The target, an archaeal Lrp/AsnC family transcriptional regulator: MMAIGFILITTLPGREQEVRDKLDKIKLVTSRWMLFGEYDLLARVHSDDEFSLTKCIVEEIRPIDGIADTKTLLGAEI

The starting binder, an antibody Fv: VH: QVQLVQSGAEVKKPGASVKVSCKAFGYTFTYHYIHWVRQAPGQGLEWVGWIRPSNGRTNYAQKFQGRVTMTRDTSISTAYMELSRLRSDDTAVYYCARKIRKTHTLDIWGQGTMVTVSS VL: DIQMTQSPSSVSASVGDRVTIACRASESVLALVNWYQQRPGKAPQLLIYAGFYLHSGVPSRFSGSGSGTDFTLTINSLQPEDFATYYCQQNFSEPLTFGGGTKLEIK

The two are predicted to dock like this:
Amino acid sequence: MMAIGFILITTLPGREQEVRDKLDKIKLVTSRWMLFGEYDLLARVHSDDEFSLTKCIVEEIRPIDGIADTKTLLGAEI
Amino acid sequence: QVQLVQSGAEVKKPGASVKVSCKAFGYTFTYHYIHWVRQAPGQGLEWVGWIRPSNGRTNYAQKFQGRVTMTRDTSISTAYMELSRLRSDDTAVYYCARKIRKTHTLDIWGQGTMVTVSS
Amino acid sequence: DIQMTQSPSSVSASVGDRVTIACRASESVLALVNWYQQRPGKAPQLLIYAGFYLHSGVPSRFSGSGSGTDFTLTINSLQPEDFATYYCQQNFSEPLTFGGGTKLEIK
Repeated sequence: MMAIGFILITTLPGREQEVRDKLDKIKLVTSRWMLFGEYDLLARVHSDDEFSLTKCIVEEIRPIDGIADTKTLLGAEI
Repeated sequence: QVQLVQSGAEVKKPGASVKVSCKAFGYTFTYHYIHWVRQAPGQGLEWVGWIRPSNGRTNYAQKFQGRVTMTRDTSISTAYMELSRLRSDDTAVYYCARKIRKTHTLDIWGQGTMVTVSS
Repeated sequence: DIQMTQSPSSVSASVGDRVTIACRASESVLALVNWYQQRPGKAPQLLIYAGFYLHSGVPSRFSGSGSGTDFTLTINSLQPEDFATYYCQQNFSEPLTFGGGTKLEIK
């Protein structure tokens, strides 16, 4: 019963490195990538269930001070 | 002290355009997206789109694509929404709202601008 | 697009009553649902974000619950200032979509 989220992140100007470093401290964030174009970062969140996924997004990711906006995609393992 | 102040009510004929302004006070204008939401008389809330003030990027609901243009002037902390080729069913109160980045919520709303389209 | 369906469309209640308003999403939005209160002639005001977090200054008689597709707003011990229209809004994906609203009227 696992939940996987992909969080597309737009940062405030010049805050990409800071946000990436803060993502590295989040236990449930299993991977993150720097992106070019509309979004600046992608984070993969891997949790036991949708509640834990939501909690990570709301309590750990969204409050990061360098983030301007995020979009969430639910993933499924094939 | 944080607030959004919108321009006054407008009465327009079908086919005209309207441009509503939304001036931000008490916070860093470029830190938060401005969303536009409208409400026809006696009806619910309908999302029109957003603008990112730091770079001017926009996203519009499909229904308004091709008729709406959102802009901003960061020197005066003001966002604008222009709707063209107006028709009677565009009669609504148009709100701007700040999407605060920390919670991703529309936490501060302008007072609304009534746009009436009548022949 | 994710449709948000609110029920009931209106409810009559008395001061002191407990009222529950339902909202259903057409697909999972996790718990990423906000609730807004709109008094007549005023802009909406945020009450609850991410399903159950109270916005600053909101009385504790308001609570939210739910996850996935089914969400509720509960008002315990209704007060005169609570007679308003309530909207849910999914905050999961764009386009942002609102429920049709629930008008809470004094009985």

The site spanned a target helix running from Glu50 to Glu59, a loop carrying Arg62 and Asp65, and a strand from Ala68 to Leu74, with Leu12 and Glu38 on neighbouring loops. The heavy chain covered the loops and the start of the strand, while the light chain lay over the helix and the strand's far end.

Binder residues carry H: or L: for the heavy or light chain and are numbered sequentially along each; residues without a prefix belong to the target. All structures and binding outcomes here were predicted computationally, and none was measured. Each mutant was compared with the reference, the best design up to that point.

## Mutant 1: H:Tyr33Arg

H:Tyr33Arg, in CDR-H1, brought a large predicted loss. The tyrosine had rested against Ala68 and Asp69 on the strand. Arginine could in principle pair with the aspartate, but it gave up the flat ring, and the complex could not be modelled with confidence.

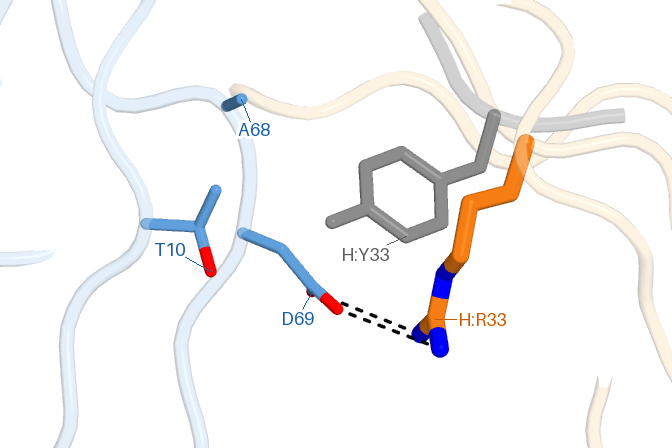
H:Tyr33Arg beside Thr10, Ala68 and Asp69, with the old side chain in gray, the new one in orange and target residues in blue. Each close-up shows one of several predicted models, with close polar atoms joined by dashes; a bond that most other predictions lack is treated as absent in the text.

## Mutant 2: H:His104Arg

With H:His104Arg in CDR-H3, computed binding went down sharply. The histidine had nestled against Arg62, Asp69 and Thr70, hydrogen bonding to both the backbone and side chain of Thr70. No reliable structure emerged, but a longer, positive side chain would plausibly overshoot those bonds and repel Arg62.

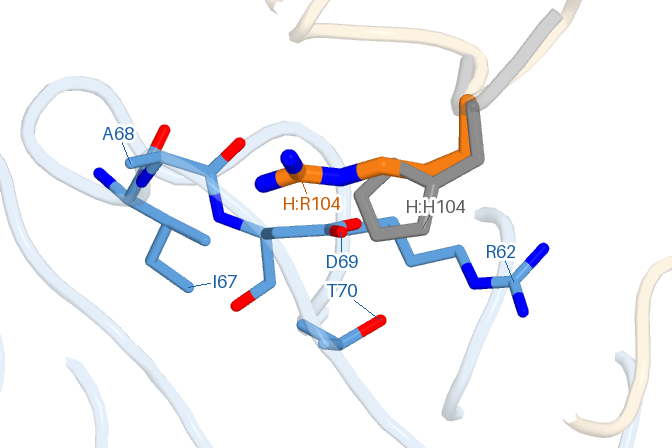
H:His104Arg with Arg62, Asp69 and Thr70.

## Mutant 3: H:Tyr33Met

H:Tyr33Met was a poorer predicted binder. Its placement was uncertain, so new contacts could not be read. Methionine is hydrophobic, but its flexible chain may be a weak substitute for a rigid ring lying over Ala68 and Asp69.

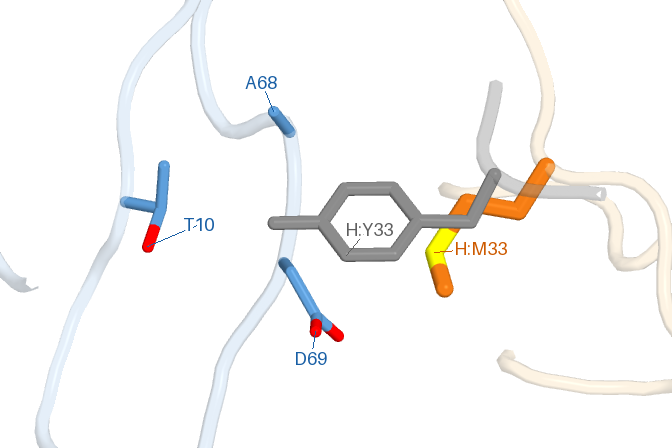
H:Tyr33Met near Thr10, Ala68 and Asp69.

## Mutant 4: H:Lys99His

The predicted effect of H:Lys99His, in CDR-H3, was strongly negative. The lysine had formed a salt bridge with Asp69. Histidine is shorter and mostly uncharged at neutral pH, so it probably could not keep that pairing, though the mutant's geometry remained unresolved.

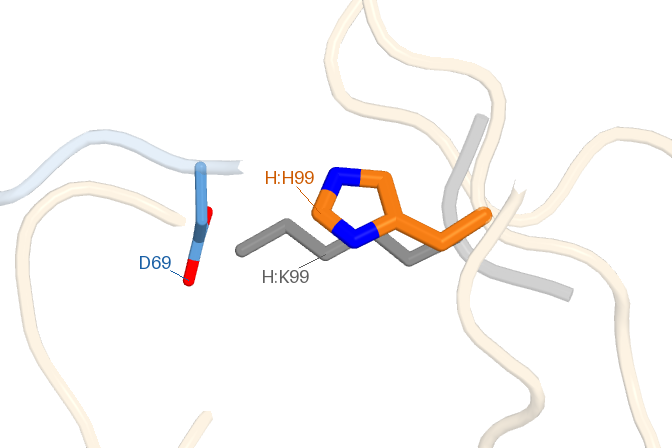
H:Lys99His next to Asp69.

## Mutant 5: H:Arg52Val + H:Arg57Leu

The CDR-H2 pair H:Arg52Val + H:Arg57Leu made a much poorer predicted binder. H:Arg52 had hydrogen bonded to the Thr11 backbone, and H:Arg57 had lain against Glu38 in a salt bridge. Aliphatic side chains can make neither polar contact. With two mutations and no dependable structure, the loss could not be assigned to either.

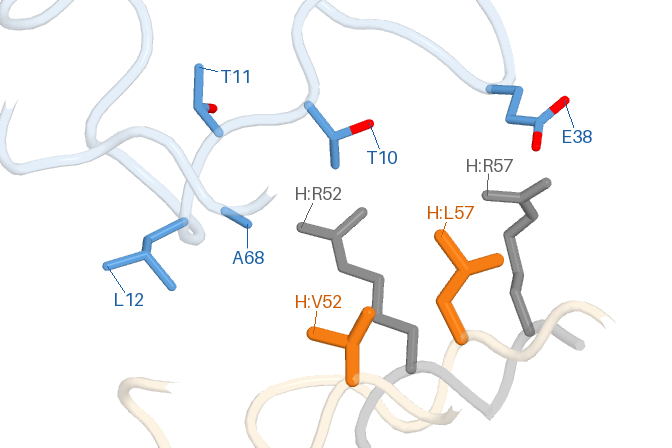
H:Arg52Val + H:Arg57Leu with Thr11, Leu12, Glu38 and Ala68.

## Mutant 6: H:Arg52Lys

H:Arg52Lys produced a large predicted loss. The charge was unchanged, yet the binder could no longer be placed reliably, so charge alone was not enough here. Lysine lacks arginine's broad, flat end and may have failed to reach the Thr11 backbone or fill the same space.

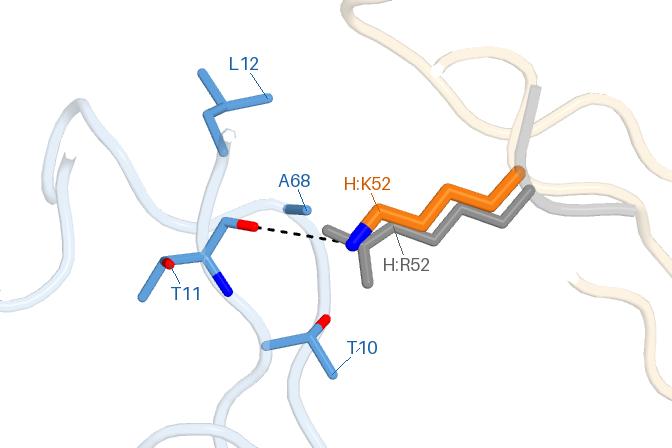
H:Arg52Lys among Thr10, Thr11, Leu12 and Ala68.

## Mutant 7: H:Arg57Tyr + L:Tyr53Ser

Computed binding fell steeply for H:Arg57Tyr + L:Tyr53Ser. The first mutation removed the charge facing Glu38. The second removed a CDR-L2 ring that had covered Val58 and Glu59 on the helix and hydrogen bonded to Glu59. Either could have mattered, and the modelled complex was too uncertain to tell.

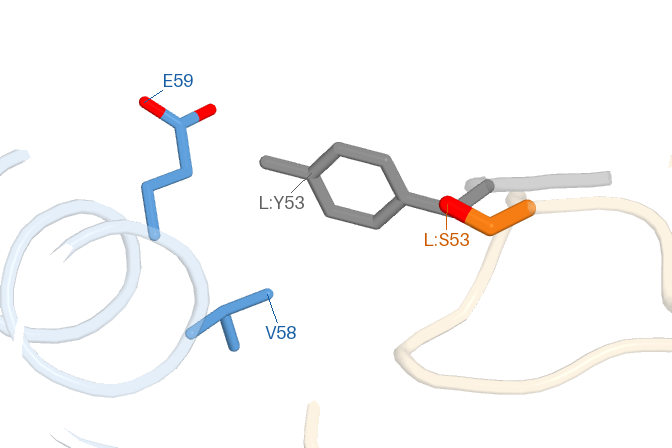
L:Tyr53Ser beside Val58 and Glu59.

## Mutant 8: L:Leu30Arg

L:Leu30Arg, in CDR-L1, had a strongly negative predicted effect. The leucine had sat between helix and strand, touching Glu50, Leu53 and Leu74. No trustworthy arrangement was found for the mutant, but a charged group probably suited the two target leucines badly, even with a glutamate nearby.

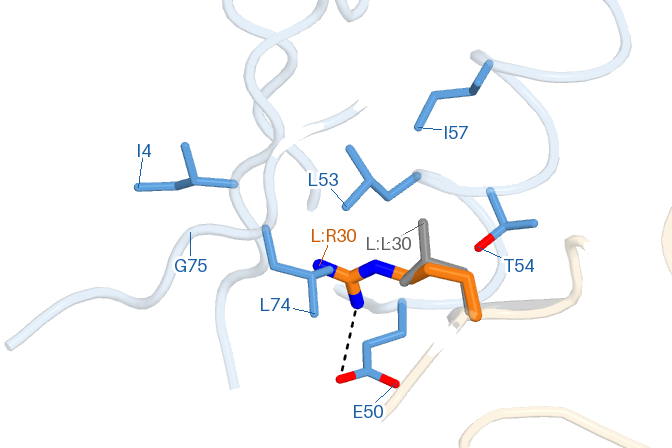
L:Leu30Arg with Glu50, Leu53, Ile57 and Leu74.

## Mutant 9: H:Tyr33Arg + L:Phe92Asn

H:Tyr33Arg + L:Phe92Asn gave a predicted loss. The arginine formed a salt bridge with Asp69 but dropped the tyrosine's contact with Ala68. In CDR-L3, the asparagine stayed against Thr72 and hydrogen bonded to its backbone, but lost the phenylalanine's contact with Leu74.

Elsewhere, H:Arg52 and H:His104 lost their bonds to the target backbone, and H:Arg57 no longer lay against Glu38. The new polar contacts apparently did not repay those costs, although the predicted drop was milder than with H:Tyr33Arg alone.

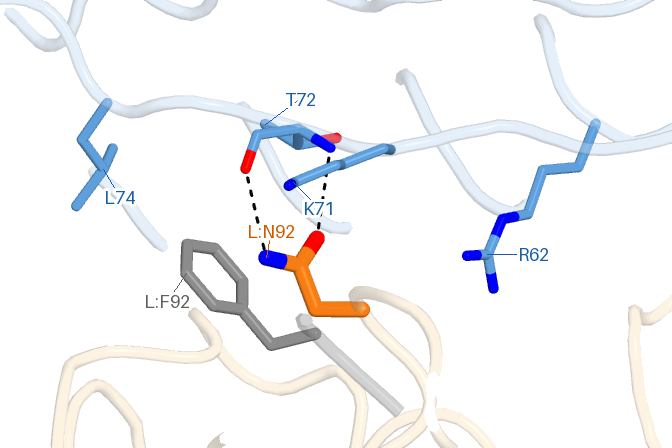
L:Phe92Asn near Lys71, Thr72 and Leu74.

## Mutant 10: L:Tyr53Phe

L:Tyr53Phe was a far poorer predicted binder. Only the hydroxyl was removed, which points to its hydrogen bond with Glu59 as an important contact. That remained an inference, since no convincing structure showed whether the ring still covered Val58.

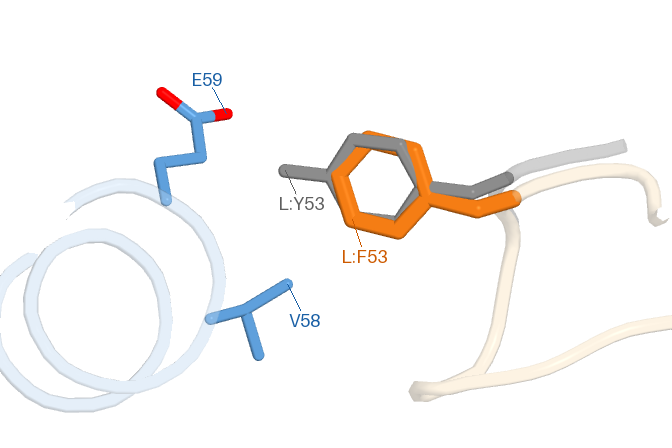
L:Tyr53Phe next to Val58 and Glu59.

## Mutant 11: H:Arg52Trp

H:Arg52Trp brought a predicted gain and became the reference. The hydrogen bond to the Thr11 backbone disappeared, and the indole settled against Leu12 and Ala68. This nonpolar patch seems to reward a large, flat side chain, which would also fit the earlier results with lysine and, in a double mutant, valine.

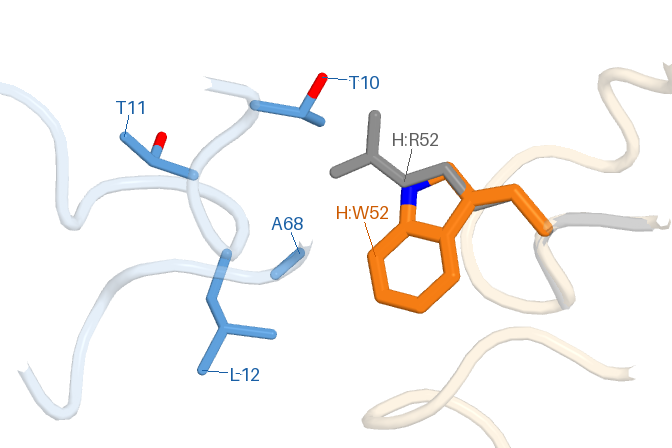
H:Arg52Trp with Thr11, Leu12 and Ala68.

## Mutant 12: H:Arg101Lys + L:Leu30Pro

On the new reference, H:Arg101Lys + L:Leu30Pro sent computed binding far down. In CDR-H3, H:Arg101 had leaned on Leu12 and Ala68, paired with the charge of Asp65, and hydrogen bonded to the backbones of Asp65 and Ile67. Lysine could hardly reproduce that network, while proline may have distorted CDR-L1 where leucine met Glu50, Leu53 and Leu74. The structure was unreliable, and the two effects could not be separated.

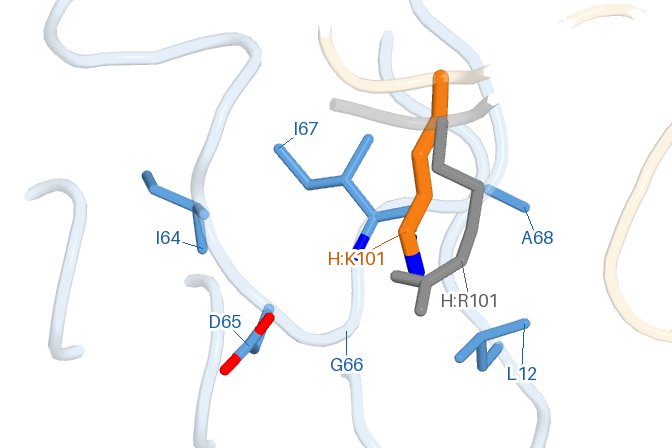
H:Arg101Lys among Leu12, Asp65, Ile67 and Ala68.

## Mutant 13: L:Phe92Tyr

L:Phe92Tyr left predicted binding about level, and the reference kept phenylalanine. The ring still lay on Thr72 and Leu74, and the tyrosine added a hydrogen bond to the Leu74 backbone. That bond may only have offset the cost of taking a hydroxyl out of water.

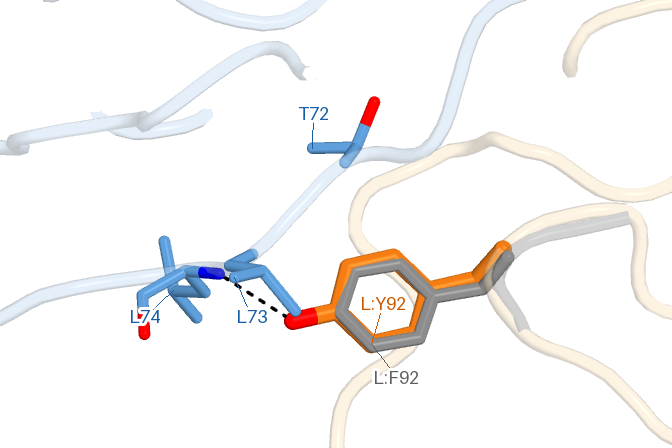
L:Phe92Tyr along Thr72, Leu73 and Leu74.

## Mutant 14: H:Tyr33Lys

For H:Tyr33Lys, the predicted loss was large. The lysine made a salt bridge with Asp69 but no longer touched Ala68. H:Trp52 also came away from Leu12, and H:His104 lost its bond to the Thr70 backbone. Together with the arginine and methionine mutants, this suggested that the tyrosine ring both covered the strand and helped position its neighbours.

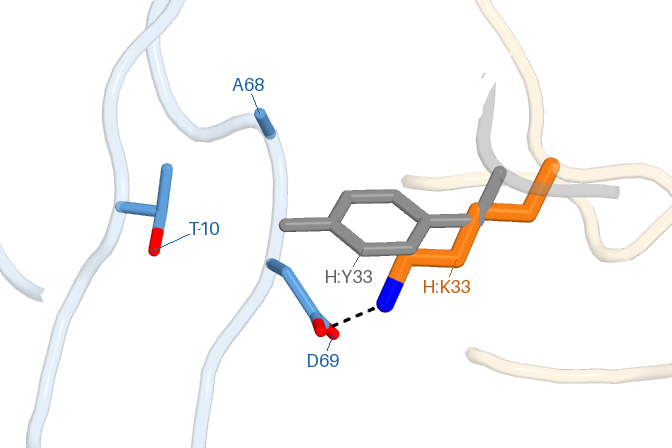
H:Tyr33Lys with Thr10, Ala68 and Asp69.

## Mutant 15: H:Tyr31Trp + L:Tyr53Trp

The predicted effect of H:Tyr31Trp + L:Tyr53Trp was negative. Both tryptophans kept the packing partners of the tyrosines they replaced: Leu12 for H:Trp31 in CDR-H1, and Val58 and Glu59 for L:Trp53. The hydrogen bond to Glu59 was gone, echoing L:Tyr53Phe, though the heavy-chain mutation may also have contributed.

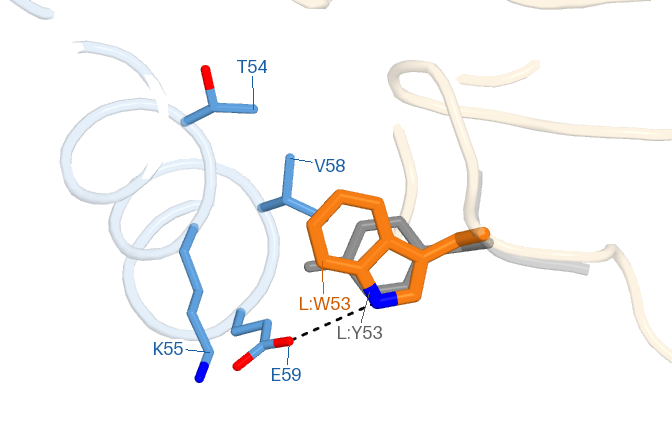
L:Tyr53Trp beside Thr54, Lys55, Val58 and Glu59.

## Mutant 16: H:Tyr31Leu + L:Ser28Asn

H:Tyr31Leu + L:Ser28Asn was a better predicted binder, and both mutations joined the reference. The leucine preserved the contact with Leu12. In CDR-L1, the serine had only grazed Glu50 and Leu74, whereas the longer asparagine hydrogen bonded to Glu50 and rested on Leu74. That added reach is a plausible explanation, but neither mutation was tested alone.

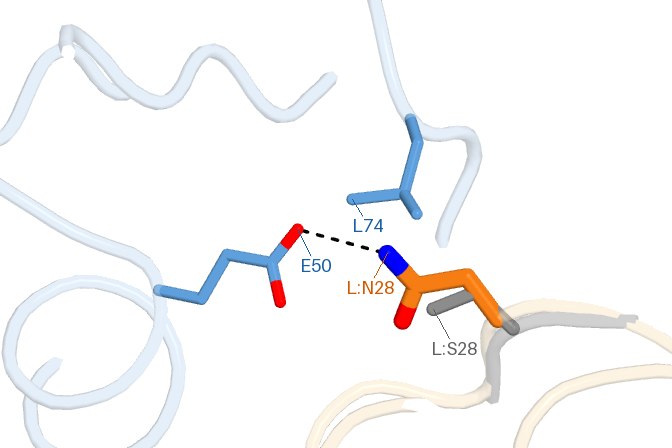
L:Ser28Asn near Glu50 and Leu74.

## Mutant 17: L:Asn28Gln

With L:Asn28Gln, computed binding was essentially unchanged, so asparagine stayed. Glutamine made the same hydrogen bond to Glu50 and the same contact with Leu74. The position appeared to accept an amide at either length.

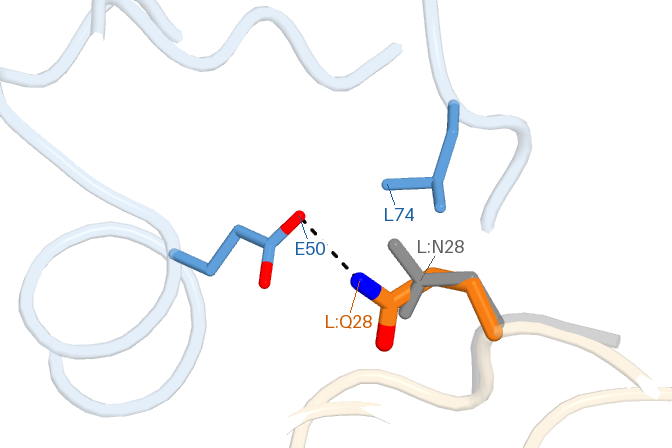
L:Asn28Gln with Glu50 and Leu74.

## Mutant 18: L:Asn91Glu

Computed binding went up with L:Asn91Glu in CDR-L3, and this mutant became the reference. The asparagine had hydrogen bonded to Arg62 through its own backbone, while the glutamate formed a salt bridge with it. The backbone of H:Thr103 also gained a hydrogen bond to Arg62, suggesting that the new charge held the target's arginine where both chains could engage it.

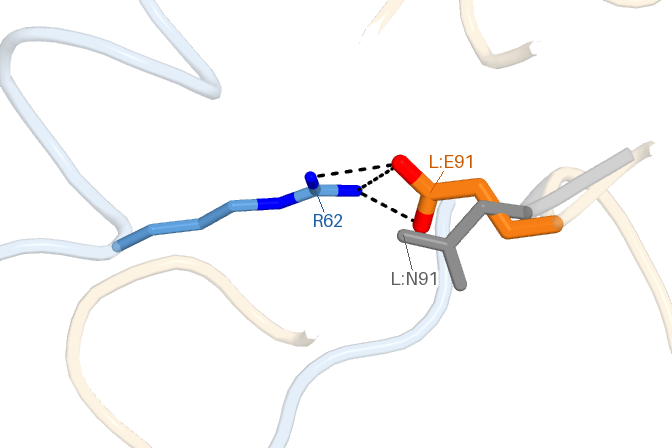
L:Asn91Glu next to Arg62.

## The final design

The best design was mutant 18, carrying H:Tyr31Leu + H:Arg52Trp + L:Ser28Asn + L:Asn91Glu. It was a far better predicted binder than the start, with a confidently modelled interface.

Its sequence: VH: QVQLVQSGAEVKKPGASVKVSCKAFGYTFTLHYIHWVRQAPGQGLEWVGWIWPSNGRTNYAQKFQGRVTMTRDTSISTAYMELSRLRSDDTAVYYCARKIRKTHTLDIWGQGTMVTVSS VL: DIQMTQSPSSVSASVGDRVTIACRASENVLALVNWYQQRPGKAPQLLIYAGFYLHSGVPSRFSGSGSGTDFTLTINSLQPEDFATYYCQQEFSEPLTFGGGTKLEIK

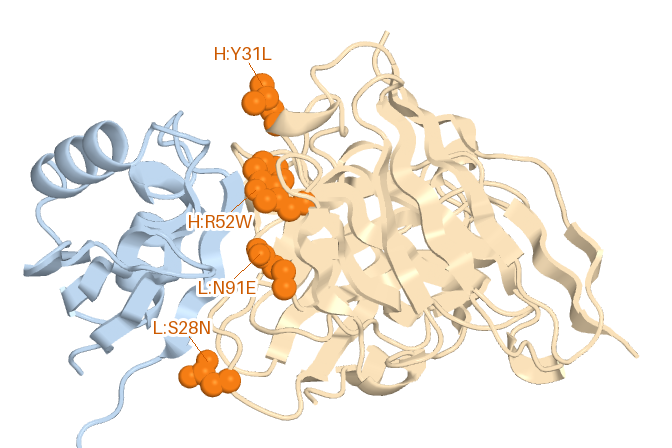
The whole final complex, with the target in pale blue, the binder in pale orange and the side chains that differ from the start as orange spheres.

## What this target wants

Around Leu12 and Ala68, the predictions favoured broad rings: tryptophan at H:52 and tyrosine at H:33, with H:Leu31 alongside. At Leu74, they favoured nonpolar cover from L:Leu30 and accepted phenylalanine or tyrosine at L:92. Either asparagine or glutamine at L:28 could reach Glu50.

The favoured polar contacts were specific: H:Lys99 opposite Asp69, L:Glu91 opposite Arg62, H:His104 on Thr70, and the L:Tyr53 hydroxyl on Glu59. H:Arg101 at Asp65 and H:Arg57 at Glu38 also looked worth keeping, although they were changed only in double mutants.

The predictions argued against trading packing at H:33 or L:30 for a positive charge just because an acidic residue lay nearby. They also warned against assuming that a similar side chain will do, since arginine to lysine at H:52 and tyrosine to phenylalanine at L:53 each brought a large predicted loss.